Researcher: The site on this AHH domain-containing protein from Macrococcus mixes clustered histidines with loops rich in lysine and arginine and a few exposed hydrophobic side chains. A binder has to cover it without leaving polar groups buried and unpaired. Ours is a minibinder of 67 residues.

The target sequence is: MRFDYGALLHSYVGDPPEWMVRPHAHHIIYKRGLGLEQRRLSKRGQEILRHYGIDPIKGPENLVWAPNIKGLHTAENLRKIVDELDAAHKNGTTKKDITKILKKYGEIAGNWS

The starting binder is: MSDLEETKKLVKLMEEHPKKISKKEIIKILDDVGFIDEPSIRLELEGYSFEELLEVAEIYKEELENQ

Structure prediction before any mutation:
Amino acid sequence: MRFDYGALLHSYVGDPPEWMVRPHAHHIIYKRGLGLEQRRLSKRGQEILRHYGIDPIKGPENLVWAPNIKGLHTAENLRKIVDELDAAHKNGTTKKDITKILKKYGEIAGNWS
Amino acid sequence: MSDLEETKKLVKLMEEHPKKISKKEIIKILDDVGFIDEPSIRLELEGYSFEELLEVAEIYKEELENQ
């Protein structure tokens, strides 16, 4: 059995919202991209997170409850997140600000429809 | 068989004998070798073409080779 990110996320924040359809633990910056573009973006996003002391794989800052439906893993969505992280990083930012960006995109993923 | 060896076998089968493996079987093997670590990834892969799935498998093989 592979690592249980659902159990990990539950340990951080408890149960998913009751309204959420088939909730699962979702990496805001993807753990693994679905193709070359997503892989490049994921690697860059993860590199930025690590720079600020955020574990992109197991860190609570990069995990969110999200519905198990199509559309969560696209290059377009990932690019928006990574571009915002990269802009903040290049302008000199903090872990706190990076975490706020992740939370914003985590809420978008959690309300995906 | 290791995840790398199984992934290599998948890529070879897809390239050399594409008619002998279905999309459902490809996705099952990708799950077995640890590529599918979020349930929603399976839903995305179910919409992929054979060629897109081959790219995914090739990229994962390279990732495992570089570990």
């Amino acid at each position: 059995m592979r690592f249980d990110y659902g159990a990990l996320l539950h340990s951080y924040v408890g149960d998913p919202p009751e309204w959420m359809v088939r909730p699962h633990a979702h990496h805001i910056i993807y753990k693994r991209g679905l193709g070359l573009e997503q892989r490049r973006l994921s690697k860059r996003g993860q590199e930025i997170l690590r720079h600020y002391g955020i574990d992109p794989i197991k860190g609570p800052e990069n995990l969110v409850w999200a519905p198990n439906i199509k559309g969560l893993h696209t290059a377009e969505n990932l690019r928006k997140i990574v571009d915002e992280l990269d802009a903040a990083h290049k302008n000199g930012t903090t872990k706190k600000d990076i975490t706020k960006i992740l939370k914003k995109y985590g809420e978008i993923a959690g309300n995906w429809s | 068989m290791s995840d790398l060896e199984e992934t290599k076998k998948l890529v070879k089968l897809m390239e050399e004998h594409p008619k002998k493996i279905s999309k459902k079987e490809i996705i099952k093997i990708l799950d077995d070798v640890g590529f599918i670590d979020e349930p929603s990834i399976r839903l995305e892969l179910e919409g992929y073409s054979f060629e897109e799935l081959l790219e995914v498998a090739e990229i994962y093989k390279e990732e495992l080779e570089n570990q």

Modeller: All structures and outcomes here are computed, and no affinity is measured. Each round is compared with the reference, the best design so far.

Researcher: What happens with tryptophan in place of the binder's loop residue Phe35 and glutamine in place of Pro39, in helix 3?

Modeller: The pair is predicted to destabilize the complex severely. Phe35 rests on the target's Arg32 and Leu34, and Pro39 on its His24, but the mutant has no reliable placement. Extra bulk or lost rigidity could be responsible.

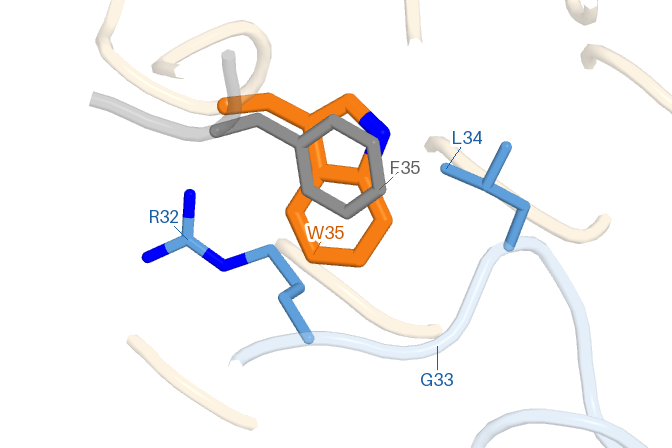
Tryptophan in place of Phe35 near target Arg32 and Leu34, with the old side chain gray, the new one orange and target residues blue. Dashes in these pictures mark polar contacts in a single prediction; the text counts only contacts that most of the models share.

Researcher: And glutamate in place of Leu43, in helix 3, with serine in place of Glu63, in helix 4?

Modeller: The modelled interaction gets weaker. Glu43 still lies against the target's Asn68 and Ile69, but brings charge to a spot leucine covered. Ser63 cannot keep the salt bridge to target Arg32, and binder Glu62 loses its bridge to target Arg39.

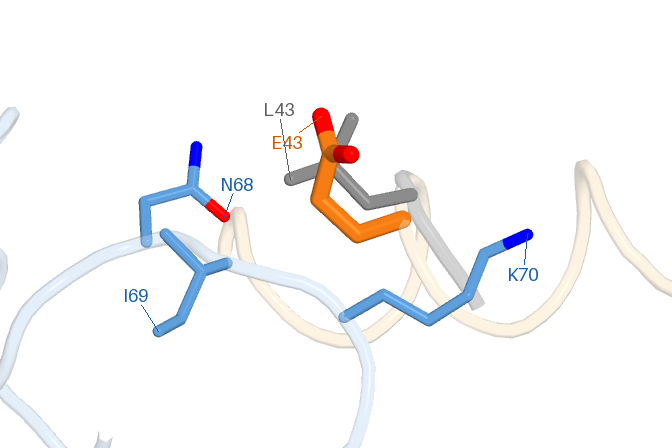
Glutamate in place of Leu43, beside target Asn68, Ile69 and Lys70.

Researcher: What about lysine in place of Leu54, in helix 4?

Modeller: Predicted affinity is essentially unchanged. Neither side chain makes lasting contact with the target, which may explain the tolerance. The starting design remains the reference.

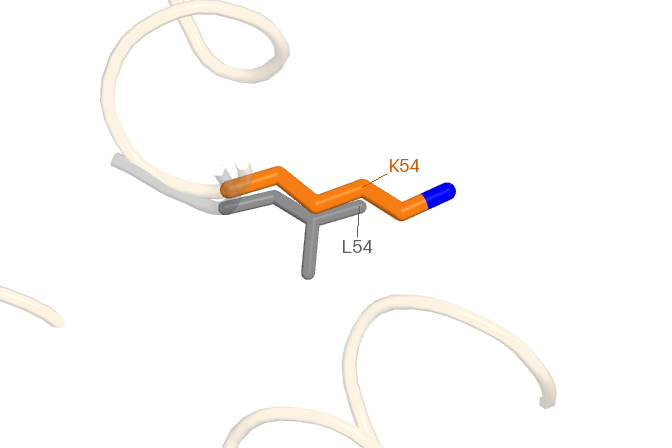
Lysine in place of Leu54, with no target residue near enough to draw.

Researcher: Tryptophan in place of Ile41, in helix 3, with arginine in place of Glu63?

Modeller: This is expected to be a much weaker binder, and no dependable bound arrangement emerges. Ile41 fits against the target's Leu34 and His73, where tryptophan may be too large. Arg63 could also repel target Arg32, the glutamate's former partner.

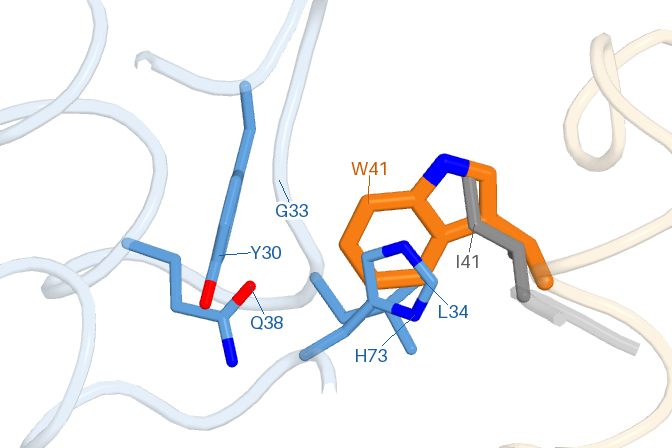
Tryptophan in place of Ile41, near target Leu34 and His73.

Researcher: How about tyrosine in place of Asp3, in helix 1, and aspartate in place of Gly47, in helix 3?

Modeller: Predicted affinity increases, and both mutations enter the reference. Position 3 has no steady target contact before or after. Asp47, however, forms a salt bridge with target Lys70, which glycine could not. That pairing is a plausible cause, though it isn't tested alone.

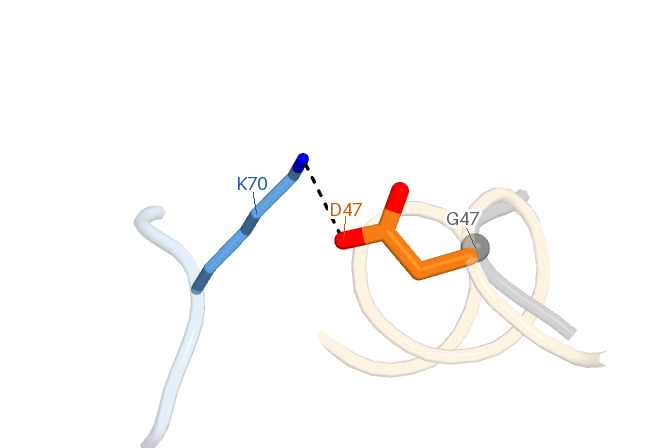
Aspartate in place of Gly47, beside target Lys70.

Researcher: From there, leucine in place of Tyr3 and tyrosine in place of Asp31, in helix 2?

Modeller: Together they are expected to hurt. Leu3 stays clear of the target. Tyr31 keeps the backbone hydrogen bond to target Arg2, but replaces aspartate's salt bridge with packing. Binder Glu38 also loses hydrogen bonds to the target's His24 and His26.

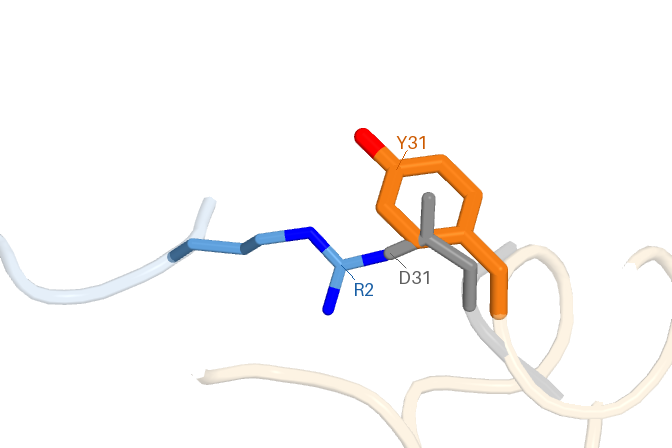
Tyrosine in place of Asp31, beside target Arg2.

Researcher: And glutamine in place of Asp31, by itself?

Modeller: The modelled interaction gets much weaker. Gln31 only grazes target Arg2, losing both the salt bridge and the backbone hydrogen bond. Since both neutral replacements give up that bridge, the negative charge probably matters here.

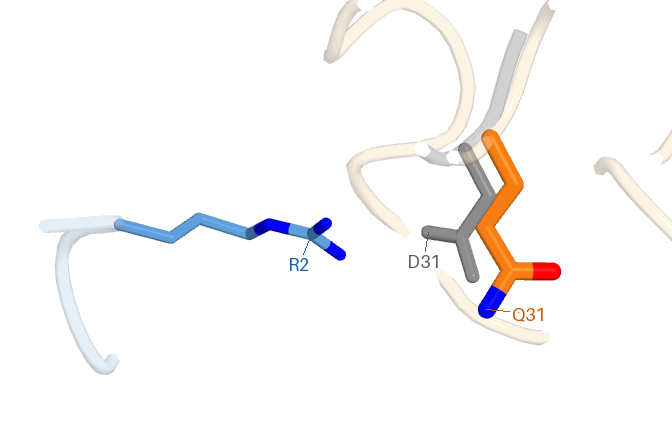
Glutamine in place of Asp31, beside target Arg2.

Researcher: In helix 4, what about glutamine in place of Glu55 and glutamate in place of Val56?

Modeller: Predicted affinity decreases. Gln55 gives up the packing on target Leu36. Glu56 keeps valine's contact with target Leu34, and adds a hydrogen bond to the target's Gly35 backbone and a salt bridge to its Arg39. Those gains may not repay the cost of stripping water from a carboxylate beside a leucine.

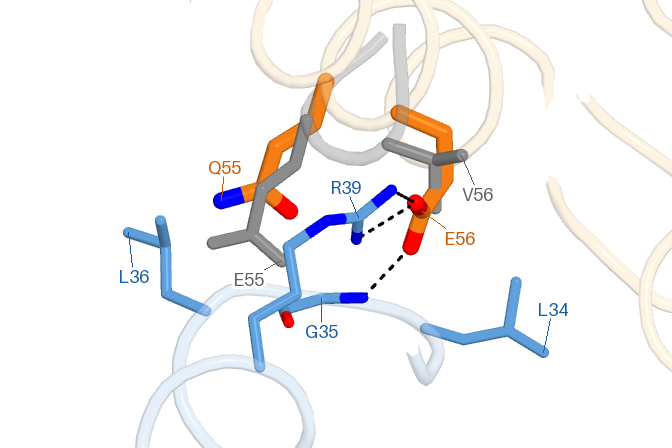
Glutamine in place of Glu55 and glutamate in place of Val56, near target Leu34, Gly35, Leu36 and Arg39.

Researcher: Alanine in place of Pro39, with serine in place of Glu44, both in helix 3?

Modeller: These are predicted to destabilize the complex. Ala39 keeps target His24 but loses Asn68. Glu44 packs on the target's Leu34, Lys70 and Gly71 and hydrogen-bonds to its backbone at Gly71 and Leu72, whereas Ser44 bonds only to the His73 backbone. The smaller side chains seem to hold less of the site.

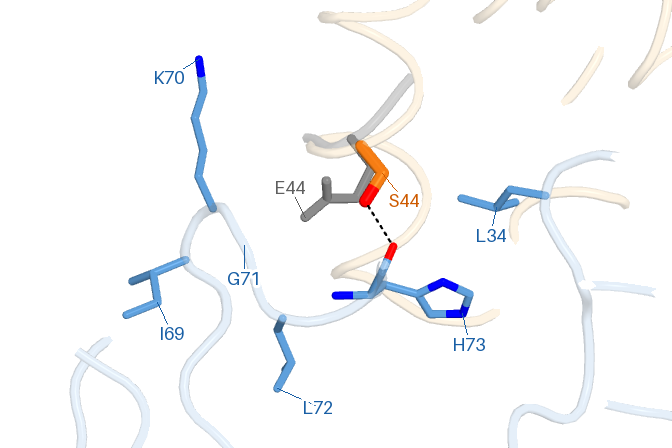
Serine in place of Glu44, near target Leu34 and the Ile69 to His73 loop.

Researcher: What does leucine in place of Ile59 do, in helix 4?

Modeller: It is expected to help, and it joins the reference. Both isomers pack on the target's Gly35, Leu36 and Arg39, and a backbone hydrogen bond to Arg39 actually disappears, so the contacts don't explain the gain. Leucine's greater preference for helices might.

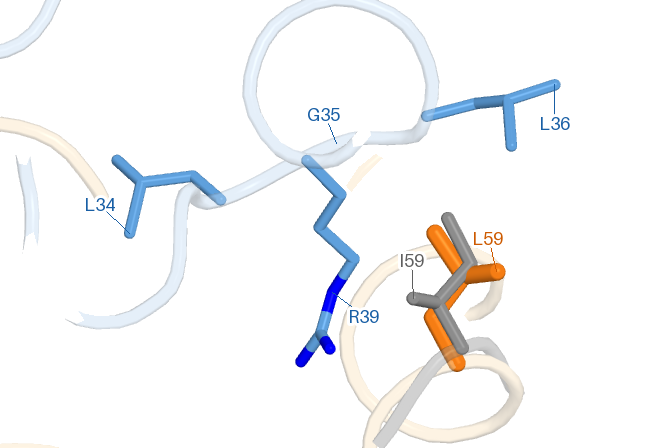
Leucine in place of Ile59, near target Gly35, Leu36 and Arg39.

Researcher: And tyrosine in place of that Leu59?

Modeller: Predicted affinity decreases sharply. Tyrosine touches the same target residues, but farther away binder Glu38 loses target His73 and binder Pro39 loses target Asn68. The larger ring may shift how the whole binder sits.

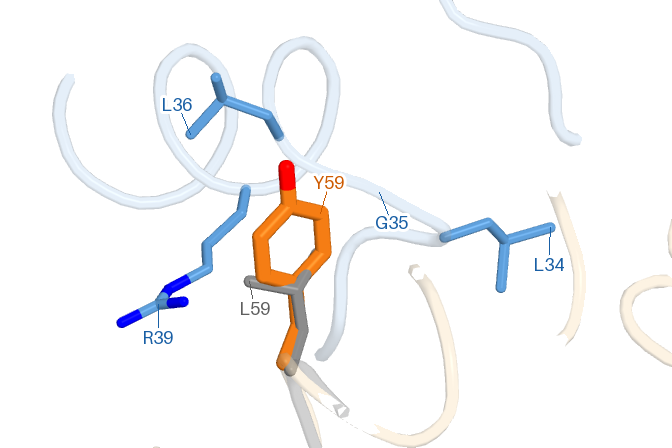
Tyrosine in place of Leu59, near target Gly35, Leu36 and Arg39.

Researcher: Arginine in place of the loop residue Glu38, with valine in place of Leu45, in helix 3?

Modeller: That combination is expected to hurt badly. Glu38 hydrogen-bonds to the target's His24, His26 and His73 and its His27 backbone. Arg38 loses this network and merely brushes target Tyr5, His27 and Lys31. Val45 packs more closely on target Leu34, so the charge reversal is the likelier cause.

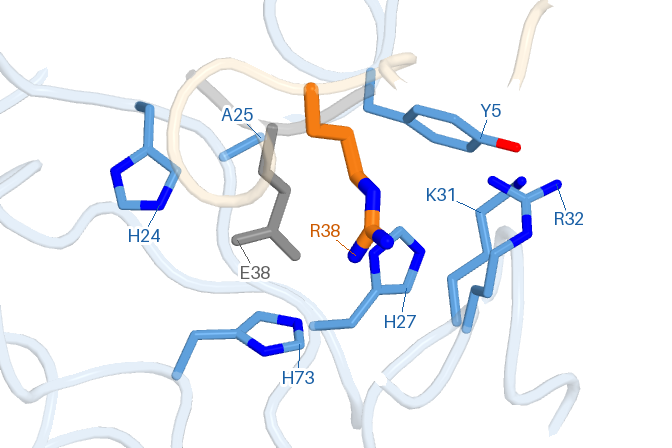
Arginine in place of Glu38, near target His24, His27, Lys31 and His73.

Researcher: Asparagine in place of Asp32, in helix 2, with aspartate in place of Glu44?

Modeller: The modelled interaction gets stronger, and both are carried forward. Asn32 skims target Arg2, where Asp32 had no steady contact. Asp44 gives up glutamate's packing but hydrogen-bonds to the target's Gly71 backbone and to both backbone and side chain of His73. Binder Tyr48 and Glu55 gain hydrogen bonds to the target backbone at Leu34 and Leu36, respectively. The shorter acid may allow closer seating.

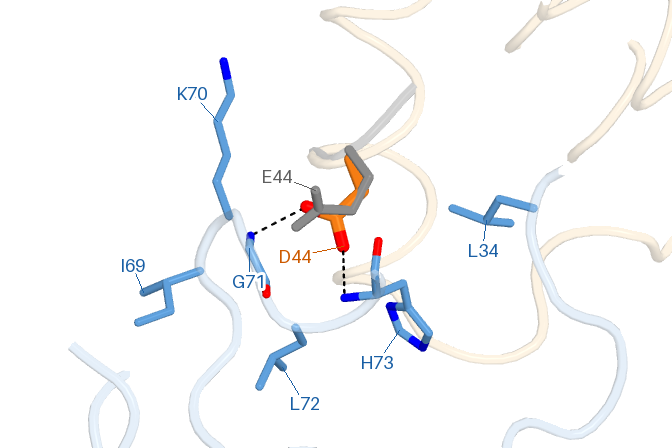
Aspartate in place of Glu44, near target Gly71, Leu72 and His73.

Researcher: Arginine in place of Pro39, with phenylalanine in place of Ile41?

Modeller: This is expected to be a far weaker binder. Arg39 on the binder hardly reaches the target's His24 and Asn68, which proline packs against. Phe41 still meets target Leu34 and His73, but binder Val56 loses Leu34. Either larger side chain could disturb the fit.

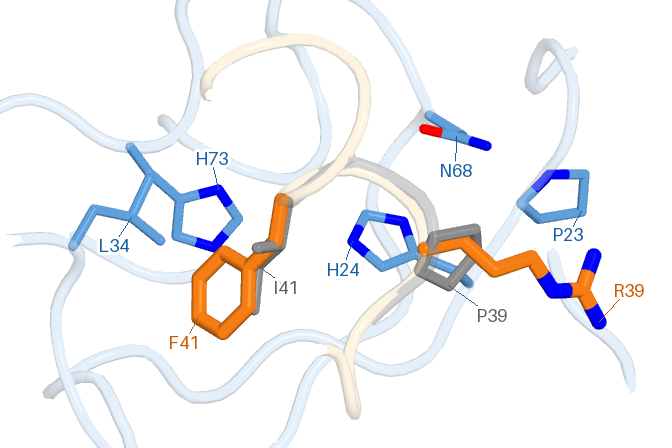
Arginine in place of Pro39 and phenylalanine in place of Ile41, near target His24, Leu34, Asn68 and His73.

Researcher: Isoleucine in place of Asp44, with methionine in place of the loop residue Tyr48?

Modeller: They are predicted to destabilize the complex greatly. Ile44 packs on the target's Leu34 and His73, but its side chain cannot hydrogen-bond. Met48 loses tyrosine's bond to the Leu34 backbone and most of its packing. Target backbone groups are probably left without partners.

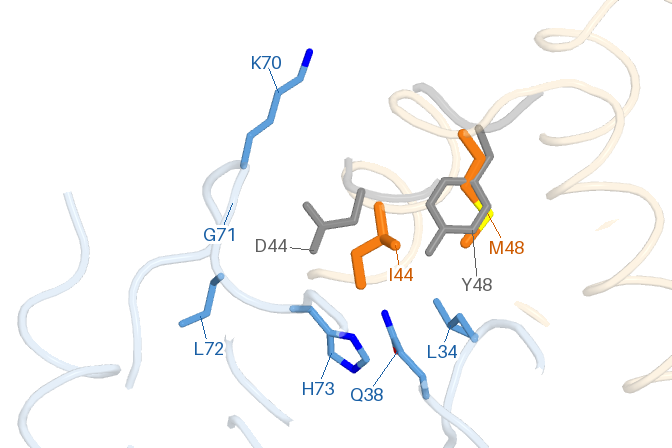
Isoleucine in place of Asp44 and methionine in place of Tyr48, near target Leu34, Gly71 and His73.

Researcher: Methionine in place of Tyr3, with asparagine in place of Leu45?

Modeller: Predicted affinity decreases steeply, and the binder's position becomes uncertain. In the reference, Tyr3 only grazes target Met1, while Leu45 now packs on target Leu34. A polar amide in that hydrophobic contact is the more plausible problem.

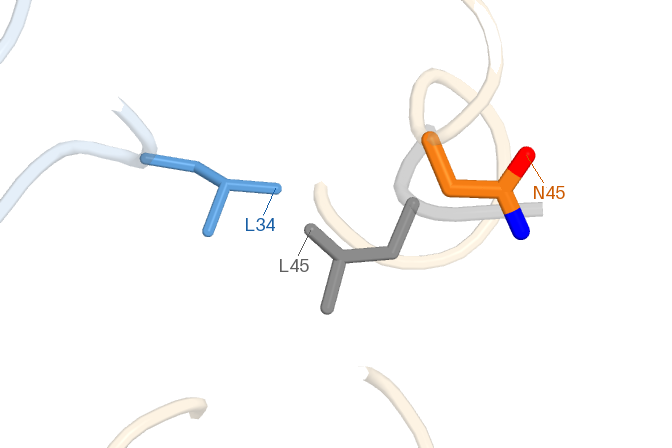
Asparagine in place of Leu45, beside target Leu34.

Researcher: Leucine in place of Ile41, with glutamate back in place of Asp44?

Modeller: The modelled interaction gets weaker. Leu41 keeps isoleucine's partners, target Leu34 and His73. Glu44 resumes its earlier contacts and drops the hydrogen bonds to His73. That fits a preference for aspartate, although leucine may contribute.

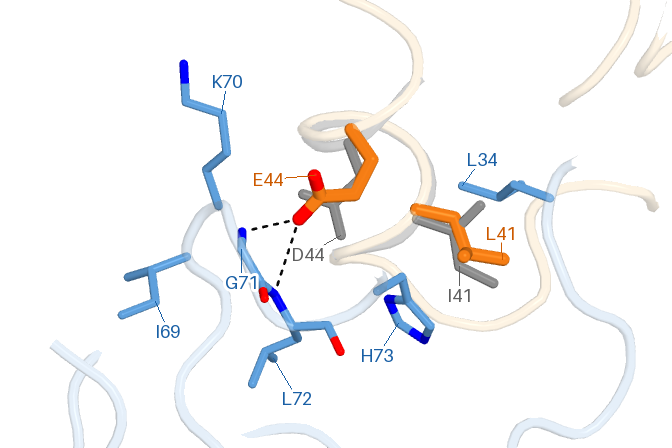
Leucine in place of Ile41 and glutamate in place of Asp44, near target Leu34, Gly71, Leu72 and His73.

Researcher: Serine in place of Asp44, with glutamine in place of Glu62, in helix 4?

Modeller: The pair is expected to hurt considerably. Of aspartate's hydrogen bonds, Ser44 retains only the one to the target's His73 backbone. Gln62 loses the salt bridge to target Arg39, though binder Glu63 picks it up. Removing either acid could account for the drop.

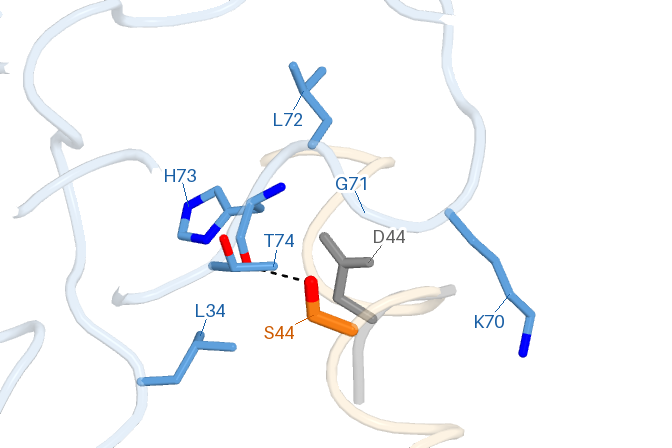
Serine in place of Asp44, near target Gly71, Leu72 and His73.

Researcher: And asparagine in place of Ser40, in helix 3?

Modeller: Alone, it is predicted to destabilize the complex strongly. Serine hydrogen-bonds to target His24. Asparagine keeps the backbone bond to target Asn68 but only presses against His24 and His73, and binder Glu38 loses His24 too. The amide appears to crowd the histidines.

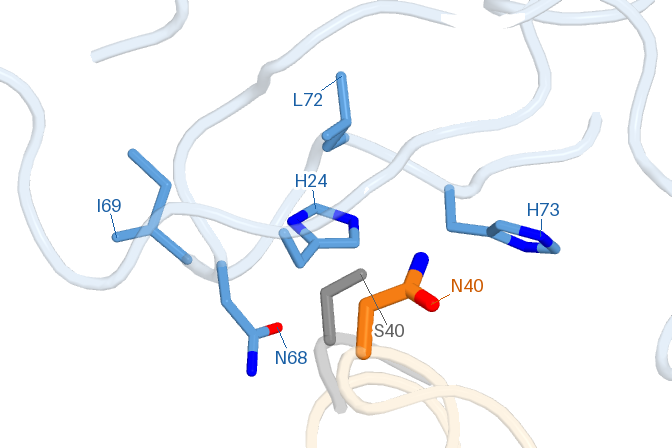
Asparagine in place of Ser40, near target His24, Asn68 and His73.

Researcher: Which design comes out best overall?

Modeller: The one carrying Tyr3, Asn32, Asp44, Asp47 and Leu59. It is expected to be a much stronger binder than the start, and its interface is predicted with confidence.

Its sequence is: MSYLEETKKLVKLMEEHPKKISKKEIIKILDNVGFIDEPSIRLDLEDYSFEELLEVAELYKEELENQ

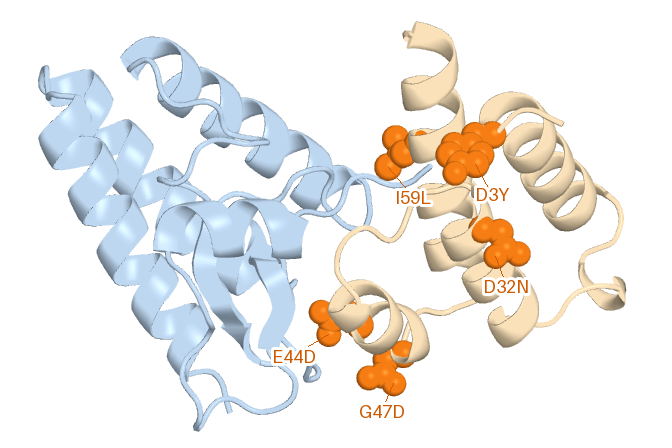
The whole final complex, with the target pale blue, the binder pale orange and side chains that differ from the start as orange spheres.

Researcher: So what does this target want from a binder?

Modeller: The predictions favor compact hydrogen-bonding side chains at the target's histidines, supplied by binder Glu38, Ser40 and Asp44, with Pro39 packed alongside. They favor acids facing the basic residues: binder Asp31 at target Arg2, Asp47 at Lys70, Glu62 at Arg39 and Glu63 at Arg32. Binder Asp37 also pairs with target Lys31 and Arg32, but is never varied.

Target Leu34 seems to want a hydrophobic surround, from binder Phe35, Ile41, Leu45, Val56 and Tyr48, with the tyrosine also bonding to its backbone. Binder Leu43 covers target Ile69, and Leu59 suits the patch at target Leu36.

The predictions disfavor neutralizing or reversing those paired acids, putting polar groups into the hydrophobic contacts, and adding bulk at binder positions 35, 39, 40, 41 and 59. Single mutations support the preferences at 31, 40 and 59, while the rest are inferred from contacts and paired changes.